The target is an XRE family transcriptional regulator, or possibly one domain of it; this family typically binds DNA through a helix-turn-helix fold. The binder, a nanobody, covers a patch built from helices and the loops beside them. The patch is mixed: greasy side chains, including a tryptophan, sit among acids and bases, and a short stretch of small residues runs along one side. A binder here has to fill the greasy parts and answer the charges around them.

Target sequence: MNKYVTQLLEAVRKKTGCDTSDAVRWLAEQAGVSERTAWYWKQQEKLRTATEKNLGRIAEKLKR

Starting nanobody: EVQLVESGGGLVQPGGSLRLSCAASGGTSSTFAMGWFRQAPGKEREFVAAINPSSGRTAYADSVKGRFTISADNSKNTAYLQMNSLKPEDTAVYYCAKFDRDLRIDWGQGTLVTVSS

This is the structural model for those sequences.
Amino acid sequence: MNKYVTQLLEAVRKKTGCDTSDAVRWLAEQAGVSERTAWYWKQQEKLRTATEKNLGRIAEKLKR
Amino acid sequence: EVQLVESGGGLVQPGGSLRLSCAASGGTSSTFAMGWFRQAPGKEREFVAAINPSSGRTAYADSVKGRFTISADNSKNTAYLQMNSLKPEDTAVYYCAKFDRDLRIDWGQGTLVTVSS
């Protein structure tokens, strides 16, 4: 499981109270990808550098 | 600007029921989720229930599962919390929350629910 994706999804769940499926849907929407792609990212040990940078940008929204 | 109008709080005996409403108006962003949080005297605000109005998926705190039901009426931008089998431990100010697609939070004013003999 990808540690960064898991931590990001957990932060969404803690902030909103919504379940993992809704958090994954939110992430997919923010990243401009399908839900299937976002679930795939969660399962990967490493992600492409461009994907990691995009996830970093998205994670900043949770600090608001 | 988003406005959240809560209603339905009050005093009820243990075992009783209440239905809270939260109507959202205004704002420029679509809704990611609506939910309810509560704060008892001397305690931190805690999650109660949430609904994603697009998917209809719901989530509940363990302490209210089986007793509380959250629902939404998308045509009215309104979320409801049906609270059954109320206990004194449910006594709190209940706050509606609306999360936009950027997960910014708008809060309602709070409605007091008191469960007491």

Everything below is computed: the structures are predicted, and the verdicts on binding are read from those models, not from any experiment.

In the starting model, three stretches of the nanobody meet the target. In the CDR1 loop, the binder's F32 lies against the target's T16, C18, D22 and W26. In CDR2, N52, S55 and R57 gather around the acid D22. In CDR3, L103 reaches the target's V12, K15, T16, W26 and L62, F99 rests on K15 and T16, R101 pairs with E29, and D102 pairs with K61. This is the first working design, and each step changes the working design of that moment.

N52H probably makes no real difference to binding. Position 52 is in CDR2, where the binder's asparagine both hydrogen-bonds to the target's D22 and packs against it. The histidine keeps the packing but loses the hydrogen bond. The two side chains are both polar and uncharged or nearly so, which may be why the exchange comes out even. The working design keeps N52.

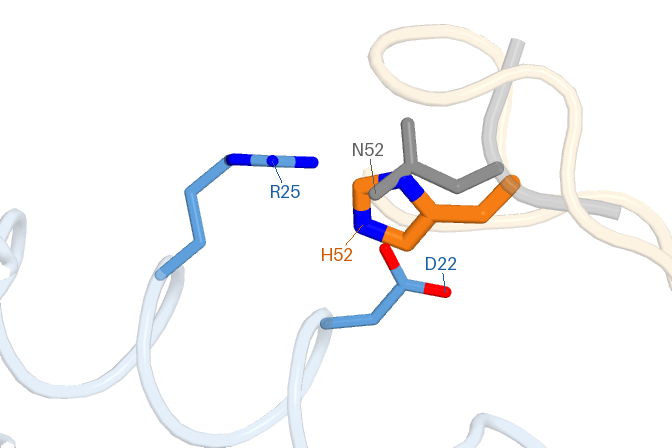
N52H with the target's D22 and R25; the old side chain is gray, the new one orange and the target's residues blue. Each close-up shows one of several predicted models, with close polar atoms joined by dashes; the text goes by what most predictions agree on, which may be fewer bonds.

Here's my read on R104D: probably no real difference in affinity. R104, in CDR3, lies against the target's R64, an uncomfortable meeting of two positive charges. Aspartate reverses the binder's charge, which on paper should suit R64. The variant's pose is too uncertain to show whether the two ever meet, so the contacts don't explain the even result. R104 stays.

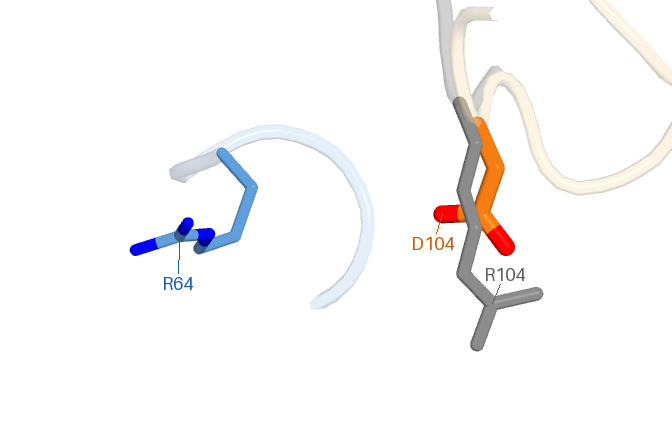
R104D beside the target's R64.

Owing to A50L, the predicted complex strengthens. A50 is in CDR2, and its small side chain only grazes the target's T16 and G17. Leucine reaches further and packs against T16 and C18. Elsewhere, F32 loses its touch on D22 and S55 its hydrogen bond to D22, yet the prediction still improves. The likely reason is the extra greasy surface buried at 50. The working design now carries L50.

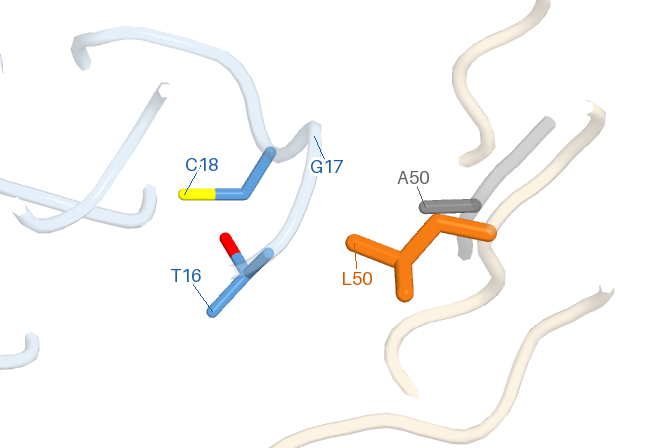
A50L with the target's T16, G17 and C18.

Under R101Y, predicted binding to the target is far worse. R101, in CDR3, does two jobs: its side chain forms a salt bridge with the target's E29, and its backbone hydrogen-bonds to W26 and Q30. Tyrosine carries no positive charge to offer E29, which probably accounts for part of the loss. The model gives no dependable pose, so the fate of the backbone bonds can't be read. R101 stays.

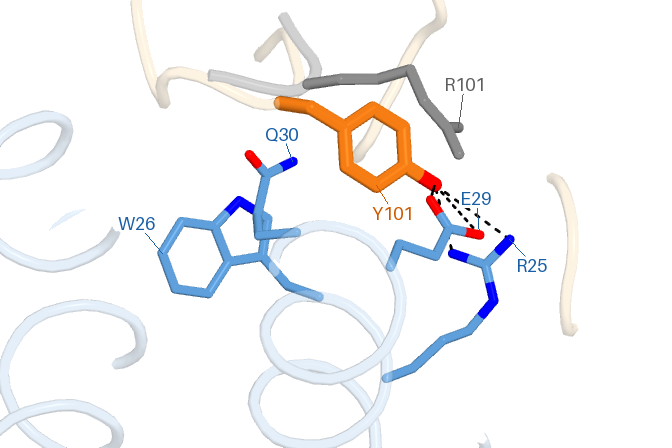
R101Y with the target's R25, W26, E29 and Q30.

F32Y probably impairs binding, and by a wide margin. In the working design, this CDR1 phenylalanine packs against the target's T16, C18 and W26. Tyrosine keeps the aromatic ring but adds a hydroxyl. A plausible reading is that the added polar group is unwelcome in a contact made mainly by a greasy ring, though without a reliable pose this remains a guess. F32 stays.

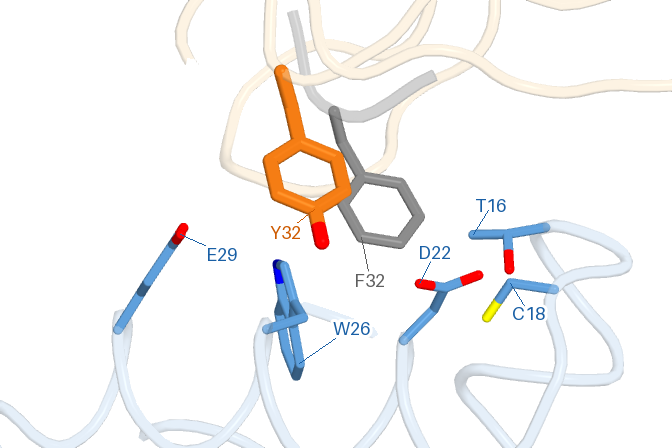
F32Y with the target's T16, C18, D22, W26 and E29.

Here's my read on L103S: probably a large loss in affinity. L103 is the greasy center of CDR3, touching the target's V12, K15, T16, W26 and L62, while its backbone hydrogen-bonds to K15. Serine is smaller and polar, so it can't fill the same greasy space, and that probably drives the loss. The model doesn't place the variant with any confidence. L103 stays.

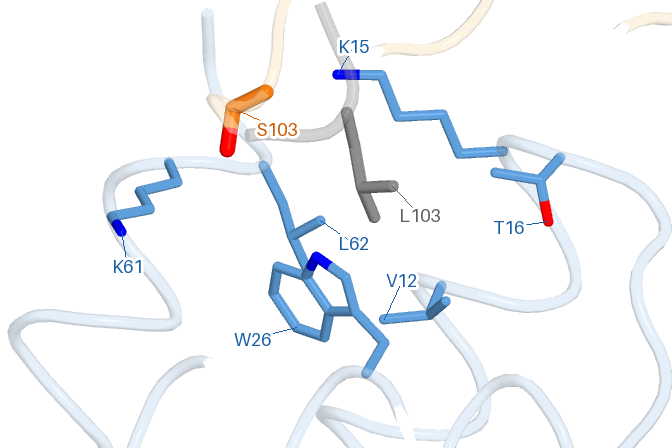
L103S, laid onto the earlier design's pose, with the target's V12, K15, T16, W26, K61 and L62.

Owing to N52Y, the predicted complex weakens. The asparagine in the working design still hydrogen-bonds to the target's D22 and packs against it. Tyrosine is much larger, and its bulk may be hard to fit at this CDR2 position. The variant has no trustworthy pose to confirm that. N52 stays.

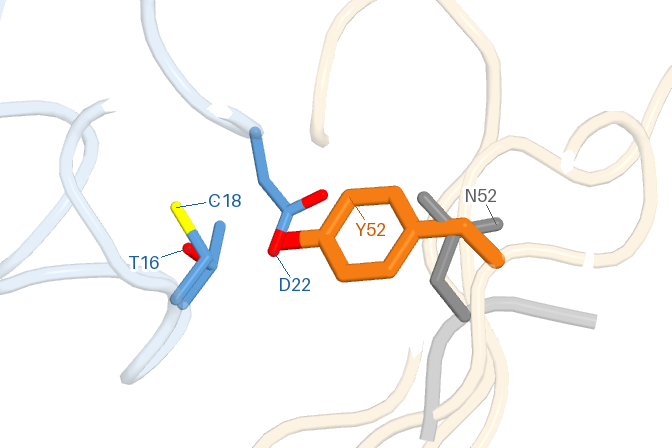
N52Y with the target's T16, C18 and D22.

Under R57Y, predicted binding to the target is worse. R57, at the far end of CDR2, forms salt bridges with the target's D19 and D22, even though it also sits close to the like-charged R25. Tyrosine removes the positive charge that those two acids were answering, the likeliest source of the loss. No clear pose emerges for the new side chain. R57 stays.

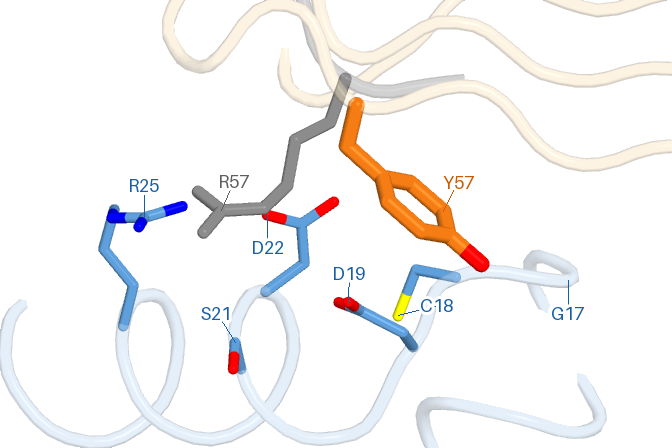
R57Y with the target's G17, C18, D19, S21, D22 and R25.

L103I probably impairs binding, again by a wide margin. Isoleucine is as greasy as leucine and the same size, but it branches closer to the backbone. If greasiness were all that the surface around V12, W26 and L62 asked for, this would be a mild exchange. The shape of the side chain therefore seems to matter too, although the variant's pose is too unsure to show how. L103 stays.

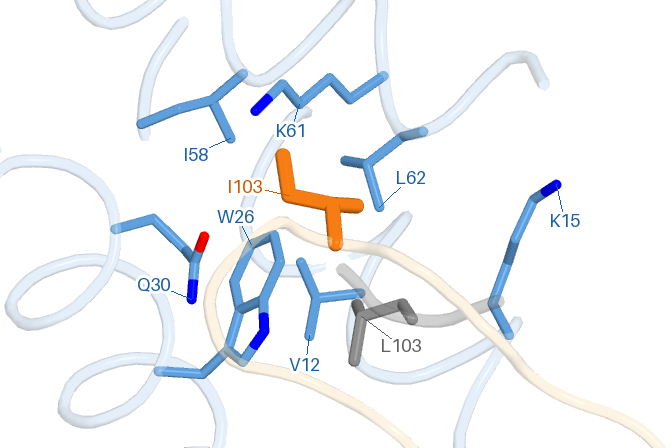
L103I with the target's V12, K15, W26, Q30, I58, K61 and L62.

Here's my read on F32A: probably a large loss in affinity. Alanine takes away the whole ring that lies against the target's T16, C18 and W26. It leaves little side chain to cover them, which is probably reason enough, though the variant has no firm pose of its own. F32 stays.

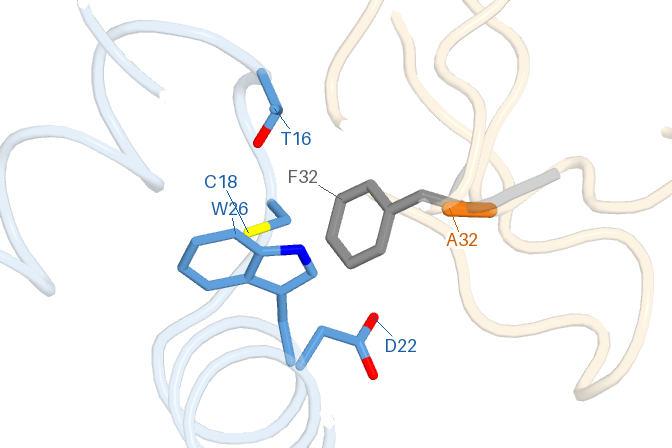
F32A, laid onto the earlier design's pose, with the target's T16, C18, D22 and W26.

Owing to F32W, the predicted complex strengthens. Tryptophan offers a larger aromatic surface than phenylalanine. It holds on to the target's T16, C18 and W26 and also reaches D22. In exchange, the binder's N52 loses both its hydrogen bond and its packing with D22. The wider ring system probably more than pays for that. The working design now carries W32 along with L50.

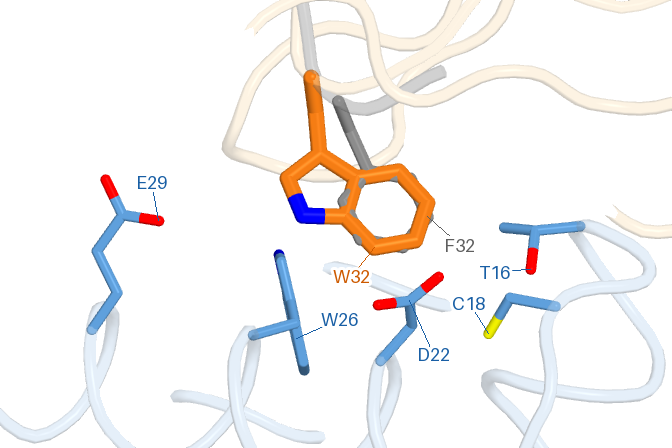
F32W with the target's T16, C18, D22, W26 and E29.

Under L50A, predicted binding to the target is worse. This mutation restores the original alanine while W32 stays in place, so it tests the leucine alone. Packing on the target's T16 and C18 gives way to a light touch on T16 and G17. N52 and S55 recover contacts with D22, and R57 gains one with S21, while R101 no longer packs against E29. The regained contacts don't appear to make up for the lost greasy surface. L50 stays.

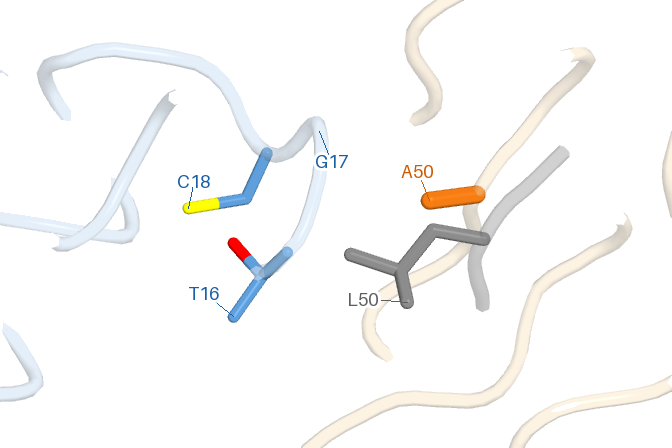
L50A with the target's T16, G17 and C18.

R57Q probably impairs binding. Glutamine is polar but uncharged. It hydrogen-bonds to the target's R25, yet the salt bridges to D19 and D22 are gone, and R101 loses its packing against E29. Relieving the like-charge contact with R25 doesn't seem to compensate for giving up the attraction to the acids. R57 stays.

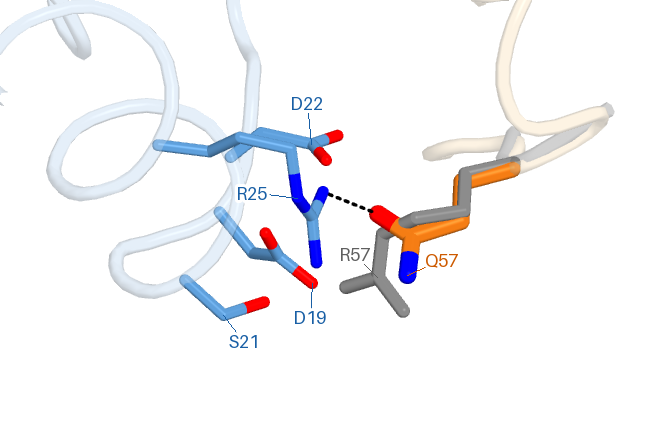
R57Q with the target's D19, S21, D22 and R25.

Here's my read on F99A: probably a large loss in affinity. F99, in CDR3, packs against the target's K15 and T16, and alanine keeps no lasting contact with either. R57 also loses its packing on D22, and R101 its packing on E29. The missing ring is the likely cause, since alanine has too little surface to replace it. F99 stays.

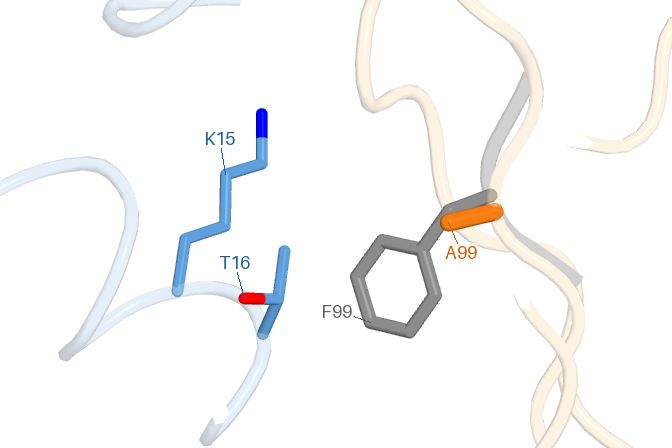
F99A with the target's K15 and T16.

Owing to N52H, now made beside L50 and W32, the predicted complex strengthens. In this working design N52 has no lasting contact with the target, whereas the histidine both hydrogen-bonds to D22 and packs against it. R57 gains packing on R25 but loses its salt bridge with D19, and W32 lets go of D22. The likely benefit is a polar partner restored to D22. The working design now carries H52, L50 and W32.

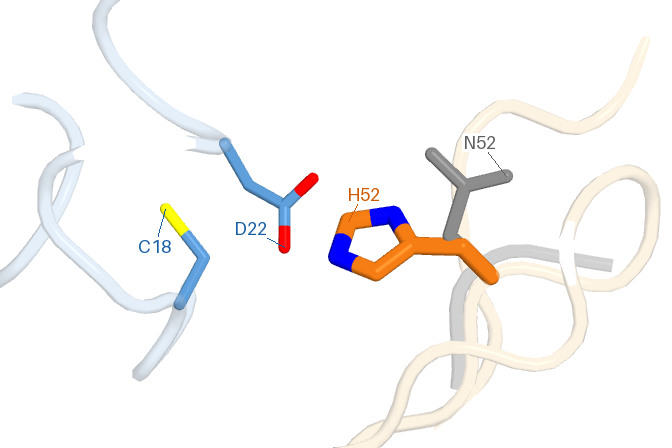
N52H with the target's C18 and D22.

Under R101Y, tried here in the updated working design, predicted binding to the target is worse. This time the pose is readable. The backbone hydrogen bonds to the target's W26 and Q30 survive, and the tyrosine packs against E29, but the salt bridge is gone. That points to the arginine's charge as the probable missing piece. R101 stays.

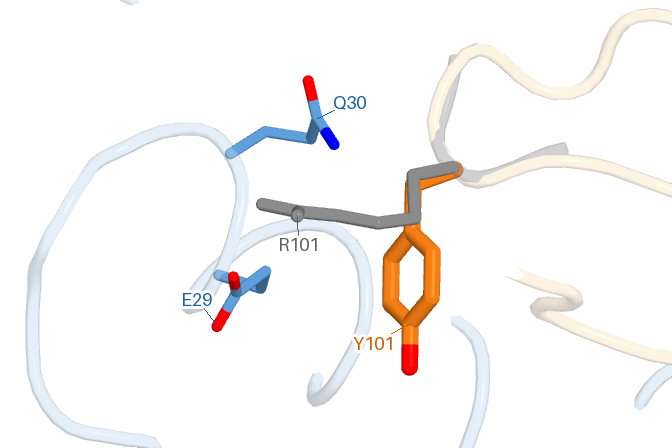
R101Y with the target's E29 and Q30.

L50W probably impairs binding, and severely. Tryptophan still packs against the target's T16 and C18, and its side chain adds a hydrogen bond to the backbone of T16. Around it, though, F47 loses T16, R57 loses its packing on D22, and D102 loses its packing on K61. The larger side chain may be disturbing its neighbors. L50 stays.

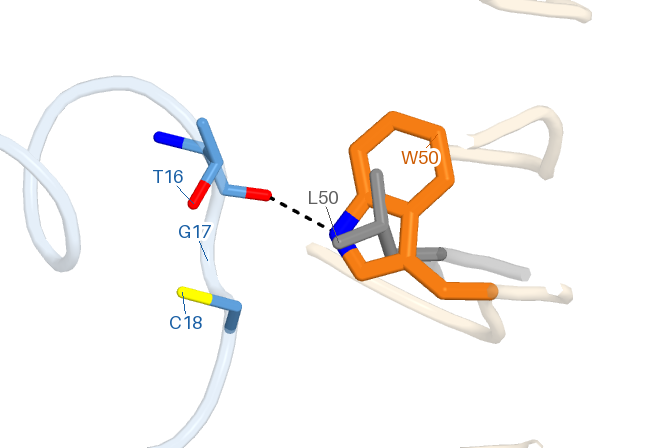
L50W with the target's T16, G17 and C18.

The best design overall is therefore the one carrying F32W, A50L and N52H, and it is predicted to bind far better than the starting nanobody.

Final nanobody: EVQLVESGGGLVQPGGSLRLSCAASGGTSSTWAMGWFRQAPGKEREFVALIHPSSGRTAYADSVKGRFTISADNSKNTAYLQMNSLKPEDTAVYYCAKFDRDLRIDWGQGTLVTVSS

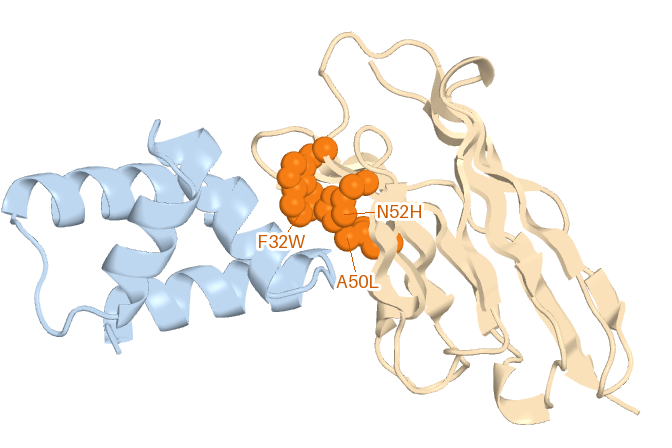
The whole final complex, with the target in pale blue, the binder in pale orange, and the side chains that differ from the start as orange spheres.

For this target, the predictions favor a greasy core ringed by well-placed charges. Position 32 calls for a broad aromatic side chain against T16, C18 and W26: tryptophan is favored over phenylalanine, while tyrosine and alanine both fare badly. Position 50 suits a medium-sized greasy side chain; alanine is too small, and tryptophan appears too large. Position 103 wants leucine itself, since neither serine nor the similarly greasy isoleucine stands in for it. Position 99 needs more than alanine can offer, and the phenylalanine there serves well.

Around that core, arginine is favored at 57 to answer D22 and at 101 to answer E29; uncharged replacements weaken the prediction at both. At 52, histidine helps only once L50 and W32 are both present, and which of the two matters isn't settled; tyrosine there looks unfavorable, though it was tried only before W32 arrived. Position 104 seems tolerant, as reversing its charge changed little. The things to avoid are trimming the greasy contacts, giving up the positive charges that face D22 and E29, and assuming that a bigger side chain is always a better one.